The starting design is a nanobody against a phytocyanin domain-containing protein from Oryzinae. Its CDR3 runs alongside a target strand, pairing backbone to backbone, while CDR1, CDR2 and part of the framework cover the neighboring surface. Every complex here is a computed model, and every outcome is a prediction, not a measurement.

Target sequence: MGVMGWPNYKPFRAGDVLLFKYKAGQHNVVVMRDPVAYSLCRQFPPNATTYSSGDDRVTLAHGMTFFLCNVSDHCTNGMMMVVTAS

Starting nanobody: QVQLVESGGGLVQAGGSLRLSCTASGRTSSIYEVAWFRQAPGKERDRVSAINLQIGSPWYHDSVKGRFTISRDNAKNTVYLQMNSLKPEDTAVYYCAARALDDLVVHFDYEYWGQGTQVTVSS

This is the structural model for those sequences.
């Protein structure tokens, strides 16, 4: 199952590599497995893998992976995403 | 590709209300956030509200907080902007825009835009 919502998207598989594209310095990518922290826009654990290059590659594990940007108020402004890989 | 179509604009007197709709259609893309922008003549385009489509978290610019409400209907692939207590300074073309994931690429820029709907608030 891909990113929830619309339109429909092809499902992801474990081993797929997501590429995050943005202008370096404007955002980051915090990679998490904790759904409660994600829903609260909180990085957990405190040392969660974080990328900031503007061209970040994240290999998907089986199950749910949660992504957020913790720059300023970007996460509470909607810069957050969950993917599920089978 | 994703296509976005706005509707619901019009002419309204100050203090009145309008509800804008943004309907998404298309294939191969996954939208994870929809935002409303507005652009008055001679001004830059400003983001006024946004919603994360996975959890429904809204965001509002301070200039519209308490007056505008963003919401979604996932079954209809539609996001709404309820605009209450409208002021002449709300006069603008309103655009919906989307952030999406395309072919394993997550774009933080708004890749998809509607054509806009005019909102005119008379005093």
């Amino acid at each position: 199952m891909g990113v929830m919502g619309w339109p429909n998207y092809k499902p992801f598989r474990a081993g797929d590599v997501l590429l995050f594209k943005y202008k370096a310095g404007q955002h980051n990518v915090v990679v998490m497995r904790d759904p409660v922290a994600y829903s609260l826009c909180r990085q957990f654990p405190p040392n969660a893998t974080t990328y900031s290059s503007g061209d970040d590659r994240v290999t998907l594990a089986h199950g749910m992976t949660f992504f957020l940007c913790n720059v300023s108020d970007h996460c509470t402004n909607g810069m957050m995403m969950v993917v599920t890989a089978s | 590709q994703v296509q976005l179509v706005e509707s619901g604009g019009g002419l309204v007197q100050a203090g009145g209300s309008l509800r804008l709709s943004c309907t998404a259609s298309g294939r191969t893309s996954s939208i994870y956030e929809v935002a409303w922008f507005r652009q008055a003549p001679g001004k830059e385009r400003d983001r006024v509200s946004a919603i994360n489509l996975q959890i429904g978290s809204p965001w509002y610019h301070d200039s519209v907080k308490g007056r505008f409400t963003i919401s979604r209907d996932n079954a209809k692939n539609t996001v709404y902007l309820q605009m209450n207590s409208l002021k002449p300074e709300d006069t603008a073309v309103y655009y919906c825009a989307a952030r999406a994931l395309d072919d394993l690429v997550v774009h933080f820029d708004y890749e998809y835009w509607g054509q806009g709907t005019q909102v005119t608030v008379s005093s």

Numbering is sequential along each chain, with no antibody scheme. Binder L104, V106 and F108 make the backbone hydrogen bonds to target L19 and K21, and binder A24, I31, L53, N74 and N77 gather around target W6. Each mutant is built on and compared with the best design so far, the template.

## Mutant 1: R99M

With R99M, the mutant is predicted to roughly match the template, which stays. Methionine rests against target M79 as arginine does, suggesting that this CDR3 position can do without a positive charge.

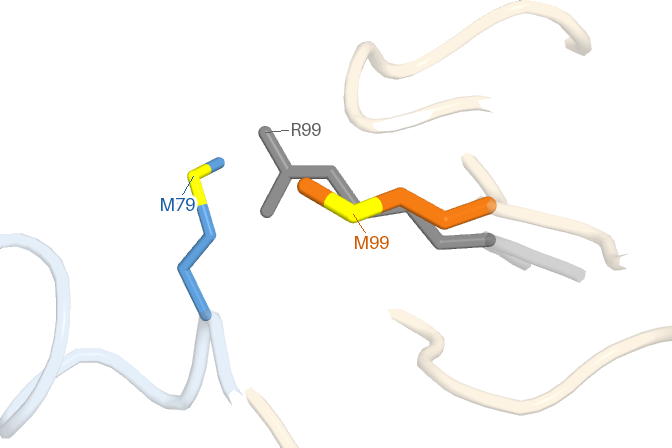
R99M beside target M79, with the old side chain gray, the new one orange and target residues blue. The close-ups each come from a single predicted structure, whose polar contacts are dashed; the text follows the consensus of the predictions, so the two can differ.

## Mutant 2: L101K

L101K leaves the predicted hold looser. The CDR3 leucine lies against target Y9 and M81, whereas lysine meets target F12 instead. A charged tip probably suits this greasy patch poorly.

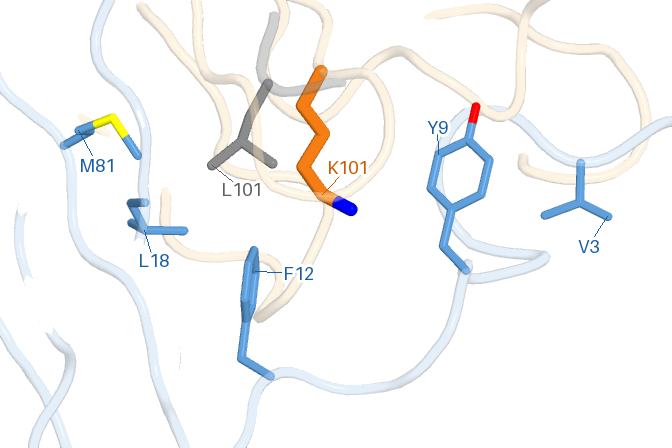
L101K with target Y9, F12, L18 and M81.

## Mutant 3: S29R/L101P/D103L

According to the prediction, S29R/L101P/D103L makes the nanobody worse at holding the target. In CDR1, R29 reaches target N8. In CDR3, P101 trades target M81 for W6, and L103 only grazes the surface. Losing leucine 101 may again be the cost, though the effects cannot be separated.

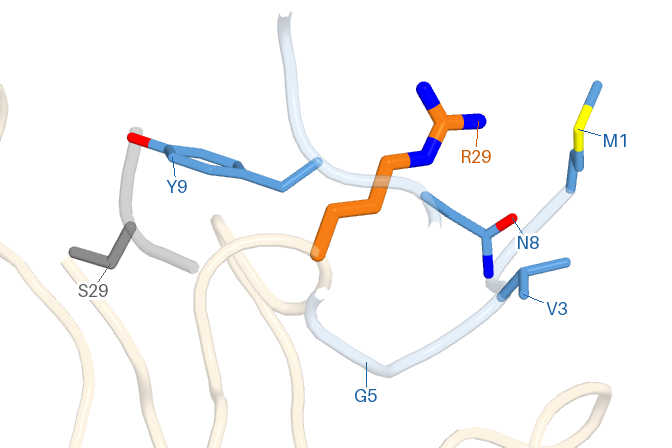
S29R near target N8 and Y9, with the old binder laid onto the new pose.

## Mutant 4: L104M

L104M likely wins on predicted binding and becomes the template. Methionine keeps leucine's contacts with target F12, D16 and L18, plus the backbone bond to target L19. The unchanged contacts don't explain the gain, though a more flexible side chain may fit better.

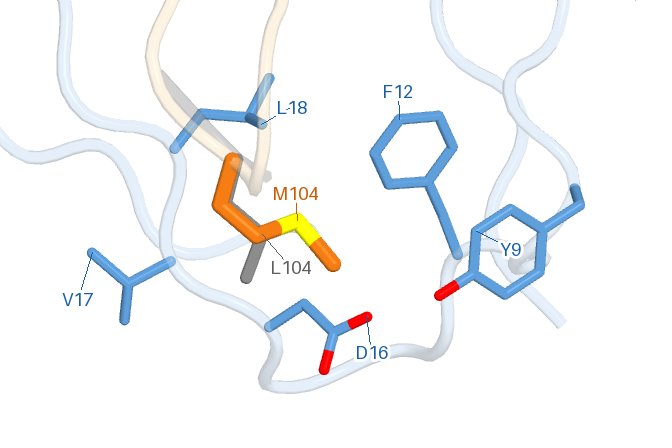
L104M with target F12, D16 and L18.

## Mutant 5: R99E

R99E is flagged for a large predicted affinity loss. Both side chains only brush the target around M79, and binder Q54 loses its contact with target V82. Since neutral methionine is tolerated here, the negative charge is the likely problem.

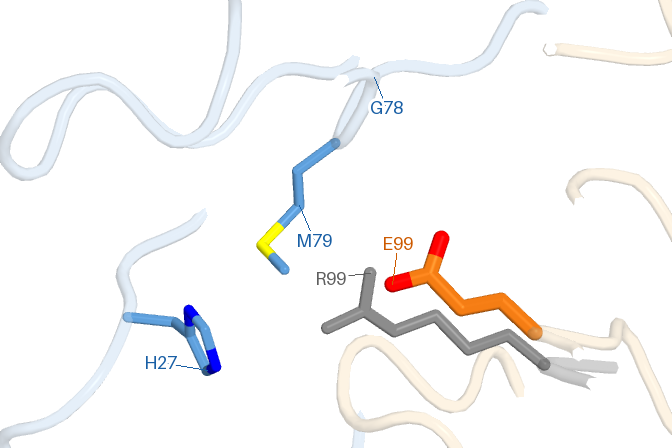
R99E with target H27, G78 and M79.

## Mutant 6: L53N/H107E/F108L

With L53N/H107E/F108L, the modelled binder holds less firmly. In CDR2, N53 gives up leucine's packing against target M4 and G5. In CDR3, E107 settles against target K21, but the smaller L108 no longer reaches target V29. Lost nonpolar contact at 53 or 108 could be responsible.

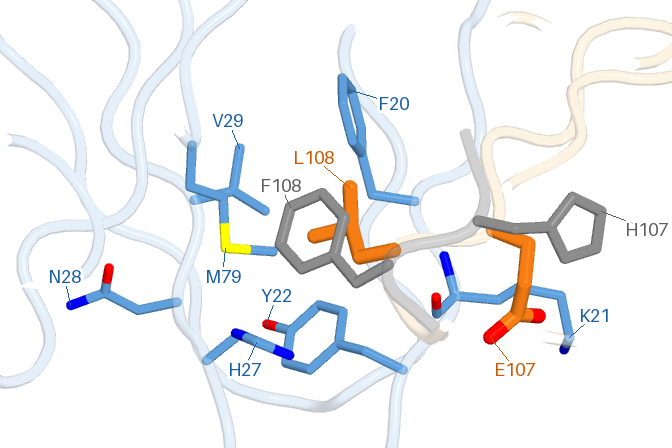
F108L and H107E with target F20, K21, Y22, V29 and M79.

## Mutant 7: R99I/V105W/F108A

R99I/V105W/F108A leaves the template the better predicted binder by far. The mutant cannot be placed reliably, so its contacts are unknown. Alanine removes the ring that sits among target F20, Y22, H27, V29 and M79, a plausible cause, although I99 or the bulky W105 may contribute.

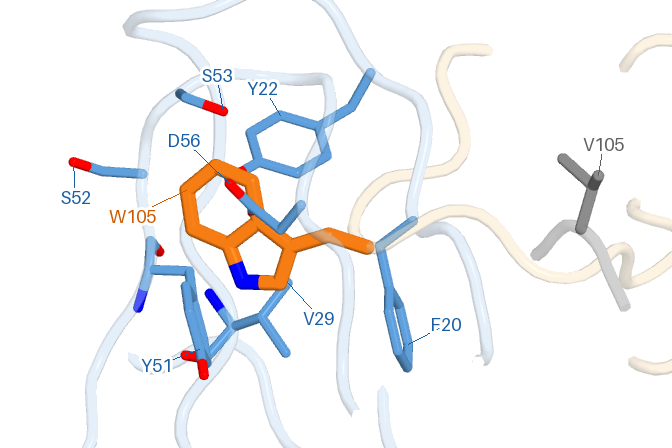
V105W laid onto the earlier design's pose, near target F20, Y22 and V29.

## Mutant 8: S29L

S29L loosens the predicted hold. Serine skims the target loop from V3 to Y9, and leucine finds no firm contact there either. Binder I31 also loses its backbone bond to target G5, so the larger side chain may disturb how CDR1 lies.

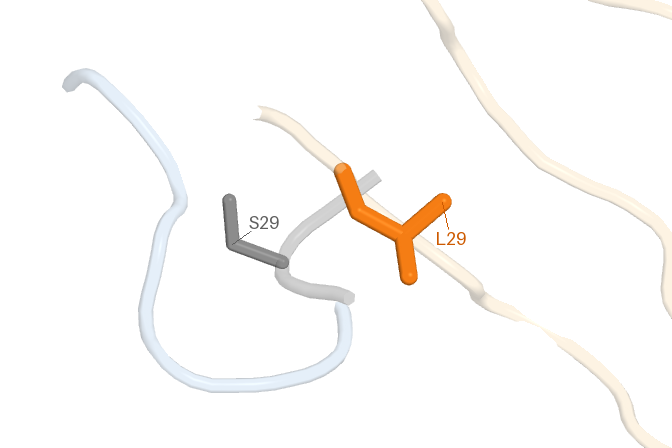
S29L, with the old binder laid onto the new pose and no target residue close enough to draw.

## Mutant 9: Y32F

By the prediction, Y32F makes the nanobody about as good at holding the target, and the template stays. Either ring leans on target M81, so the hydroxyl seems dispensable here. Nearby, CDR1 exchanges its bond to target G5 for bonds to target W6 and N8.

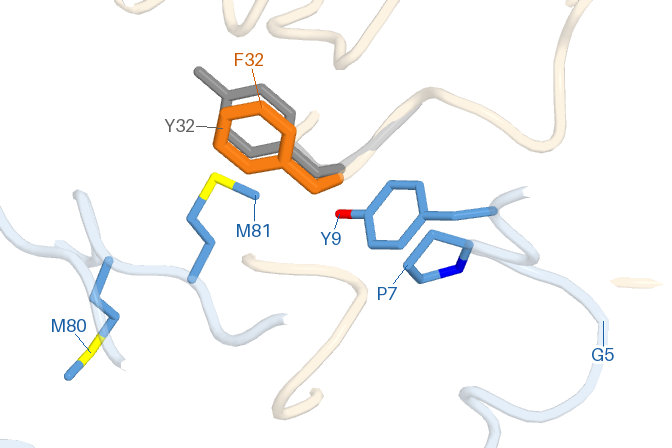
Y32F with target Y9, M80 and M81.

## Mutant 10: I31P/E33N/V105L

I31P/E33N/V105L likely beats the template on computed binding, and all three substitutions carry forward. The pose shifts: in CDR1, P31 sits against target W6, replacing isoleucine's contacts with target M4 and G5. N33 removes a negative charge near target N77 and G78, while L105 keeps valine's partners, target L19 and K21.

Binder S30 and R47 gain hydrogen bonds to target N8 and N77 respectively, and binder N52 loses its bonds to target G78 and M80. No single substitution can take the credit.

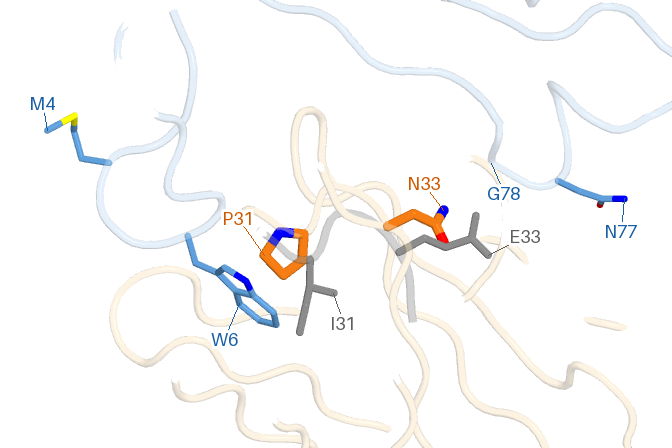
I31P and E33N with target M4, W6, N77 and G78.

## Mutant 11: D109P

The flag on D109P is a large drop in expected affinity. The CDR3 aspartate hydrogen-bonds to target H27, which proline's side chain cannot do, and binder N74 loses its bonds to target W6. Proline may also strain the backbone beside binder F108.

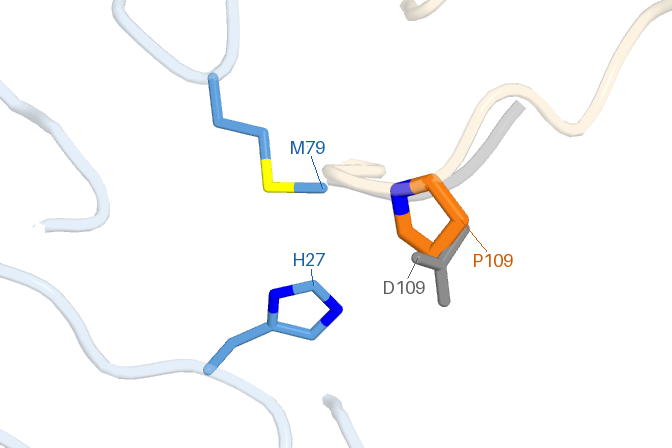
D109P with target H27 and M79.

## Mutant 12: S30L/V106L/Y110S

With S30L/V106L/Y110S, the binder is predicted to grip far less firmly. L30 touches target Y9 and F12 but lacks serine's hydrogen bond to the target N8 backbone. L106 still pairs with the strand but loses target L18, and position 110 makes little contact either way. Binder R47 also lets go of target N77, so lost polar anchors may be part of the cost.

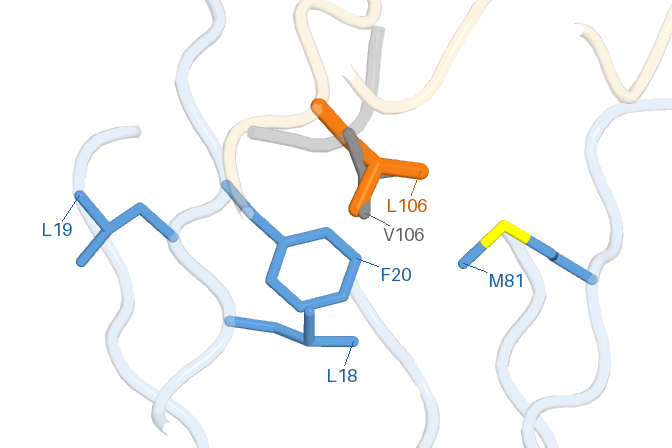
V106L with target L18, L19, F20 and M81.

## Mutant 13: P31I/W59D/L105V

If P31I/W59D/L105V goes in, the template is expected to remain much the better binder. I31 loses proline's contact with target W6, V105 keeps the same partners, and D59 in CDR2 brings a charge against target N77. Binder S30 loses its bond to target N8 and binder Y32 leaves target M80 and M81, suggesting that CDR1 has come unseated.

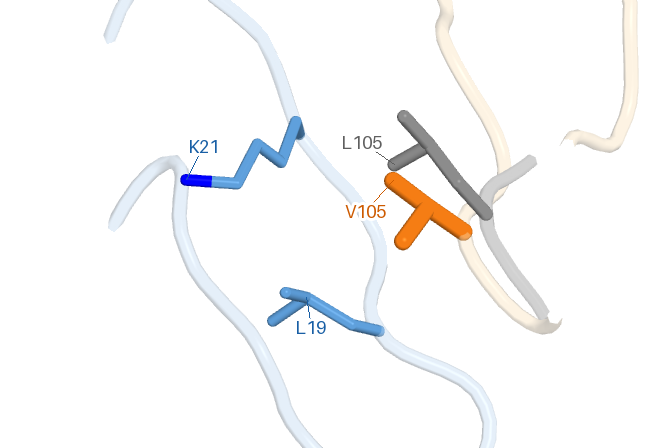
L105V with target L19 and K21.

## Mutant 14: N33R/L101Y/D109T

N33R/L101Y/D109T leaves the computed hold far looser. There is no trustworthy pose to explain why. The mutant puts a long cation near target N77 and G78, enlarges the residue facing target Y9, F12 and M81, and replaces the aspartate bonded to target H27. Any of these could hurt.

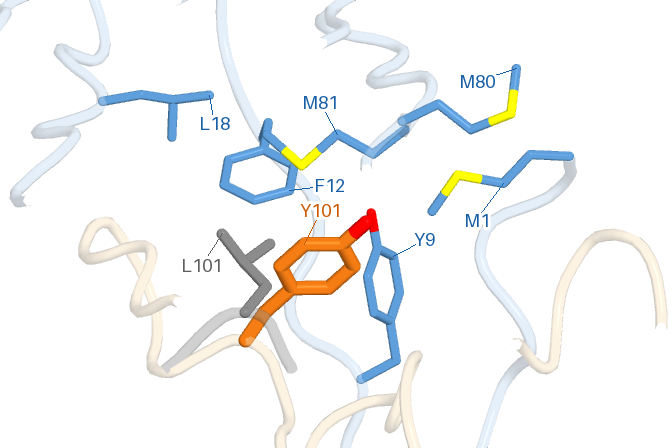
L101Y with target Y9, F12, L18 and M81.

## Mutant 15: R27Y/F108W/Y110R

According to the prediction, R27Y/F108W/Y110R makes the nanobody better at holding the target, and it becomes the template. W108 keeps most of phenylalanine's partners and adds target Y22, F67 and M80. It pairs with the target K21 backbone and hydrogen-bonds to the target N28 backbone, presumably through the indole NH that phenylalanine lacks.

Binder Y27 only grazes target V3, and binder R110 has no lasting contact. Tryptophan is thus the likeliest contributor, though it is not tested alone.

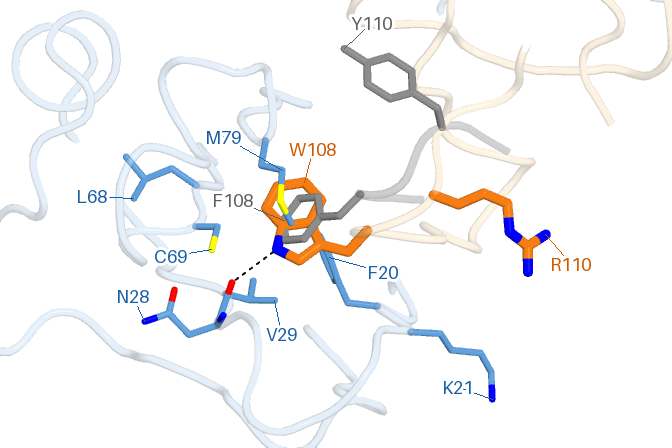
F108W and Y110R with target F20, N28, V29, L68 and M79.

## Mutant 16: R99E

On this template, R99E is again flagged for a large predicted affinity loss. Arginine now lies against target G78 and M79, which glutamate hardly reaches, and binder R47 loses its bond to the target N77 backbone. A carboxylate probably sits badly near the backbone carbonyls of this stretch.

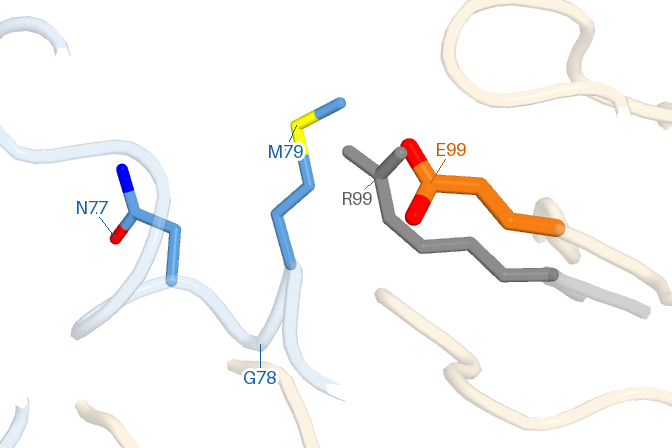
R99E with target N77, G78 and M79.

## Mutant 17: Y32F/L105V/W108F

Y32F/L105V/W108F likely loses on predicted binding, and by a wide margin. F108 gives up the bond to target N28 and the contacts with target V29, F67, L68, C69 and M80. F32 also loses target M80, while V105 keeps its partners. Since Y32F alone is neutral on an earlier template, suspicion falls mainly on the smaller ring at 108.

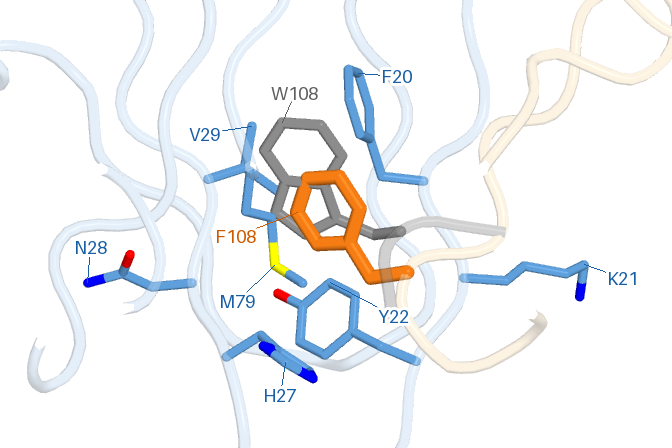
W108F with target F20, Y22, H27, N28 and M79.

## Mutant 18: Y27R/P31I/W108F

With Y27R/P31I/W108F, the modelled binder holds far less firmly. R27 makes no stable contact and I31 still meets target W6, but F108 loses target Y22, F67 and M80 and the bond to target N28. This again points to tryptophan, though losing proline's rigidity may matter too.

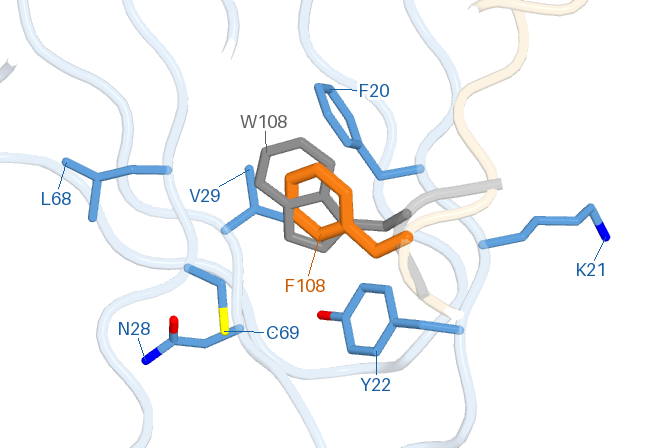
W108F with target F20, Y22, N28, V29, L68 and C69.

## What the target wants

The best design is mutant 15, which carries R27Y/I31P/E33N/L104M/V105L/F108W/Y110R and is predicted to bind far better than the start.

Final nanobody: QVQLVESGGGLVQAGGSLRLSCTASGYTSSPYNVAWFRQAPGKERDRVSAINLQIGSPWYHDSVKGRFTISRDNAKNTVYLQMNSLKPEDTAVYYCAARALDDMLVHWDREYWGQGTQVTVSS

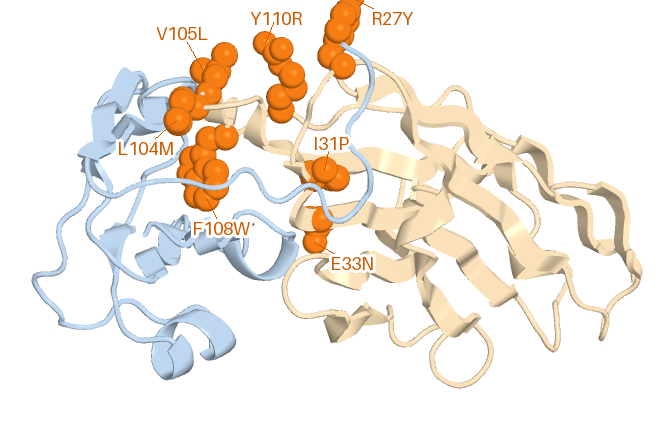
The final complex, with the target pale blue, the binder pale orange and side chains that differ from the start as orange spheres.

The predictions favor a CDR3 that pairs with the target backbone at L19 and K21 and covers the surrounding surface with hydrophobic side chains. On the binder, that means leucine at 101, methionine at 104, leucine and valine at 105 and 106, and tryptophan at 108, which offers both bulk and a hydrogen-bond donor. Only L104M is shown to help on its own.

Around that core, they favor binder P31 against target W6, an aromatic ring at 32 against target M81, and hydrogen-bonding groups at binder S30, R47 and D109. Position 99 takes arginine or, on the starting design, methionine.

They disfavor glutamate at 99, lysine at 101, leucine at 29 and proline at 109. Every mutant that shrinks residue 108 is also predicted to bind worse, although each carries other substitutions.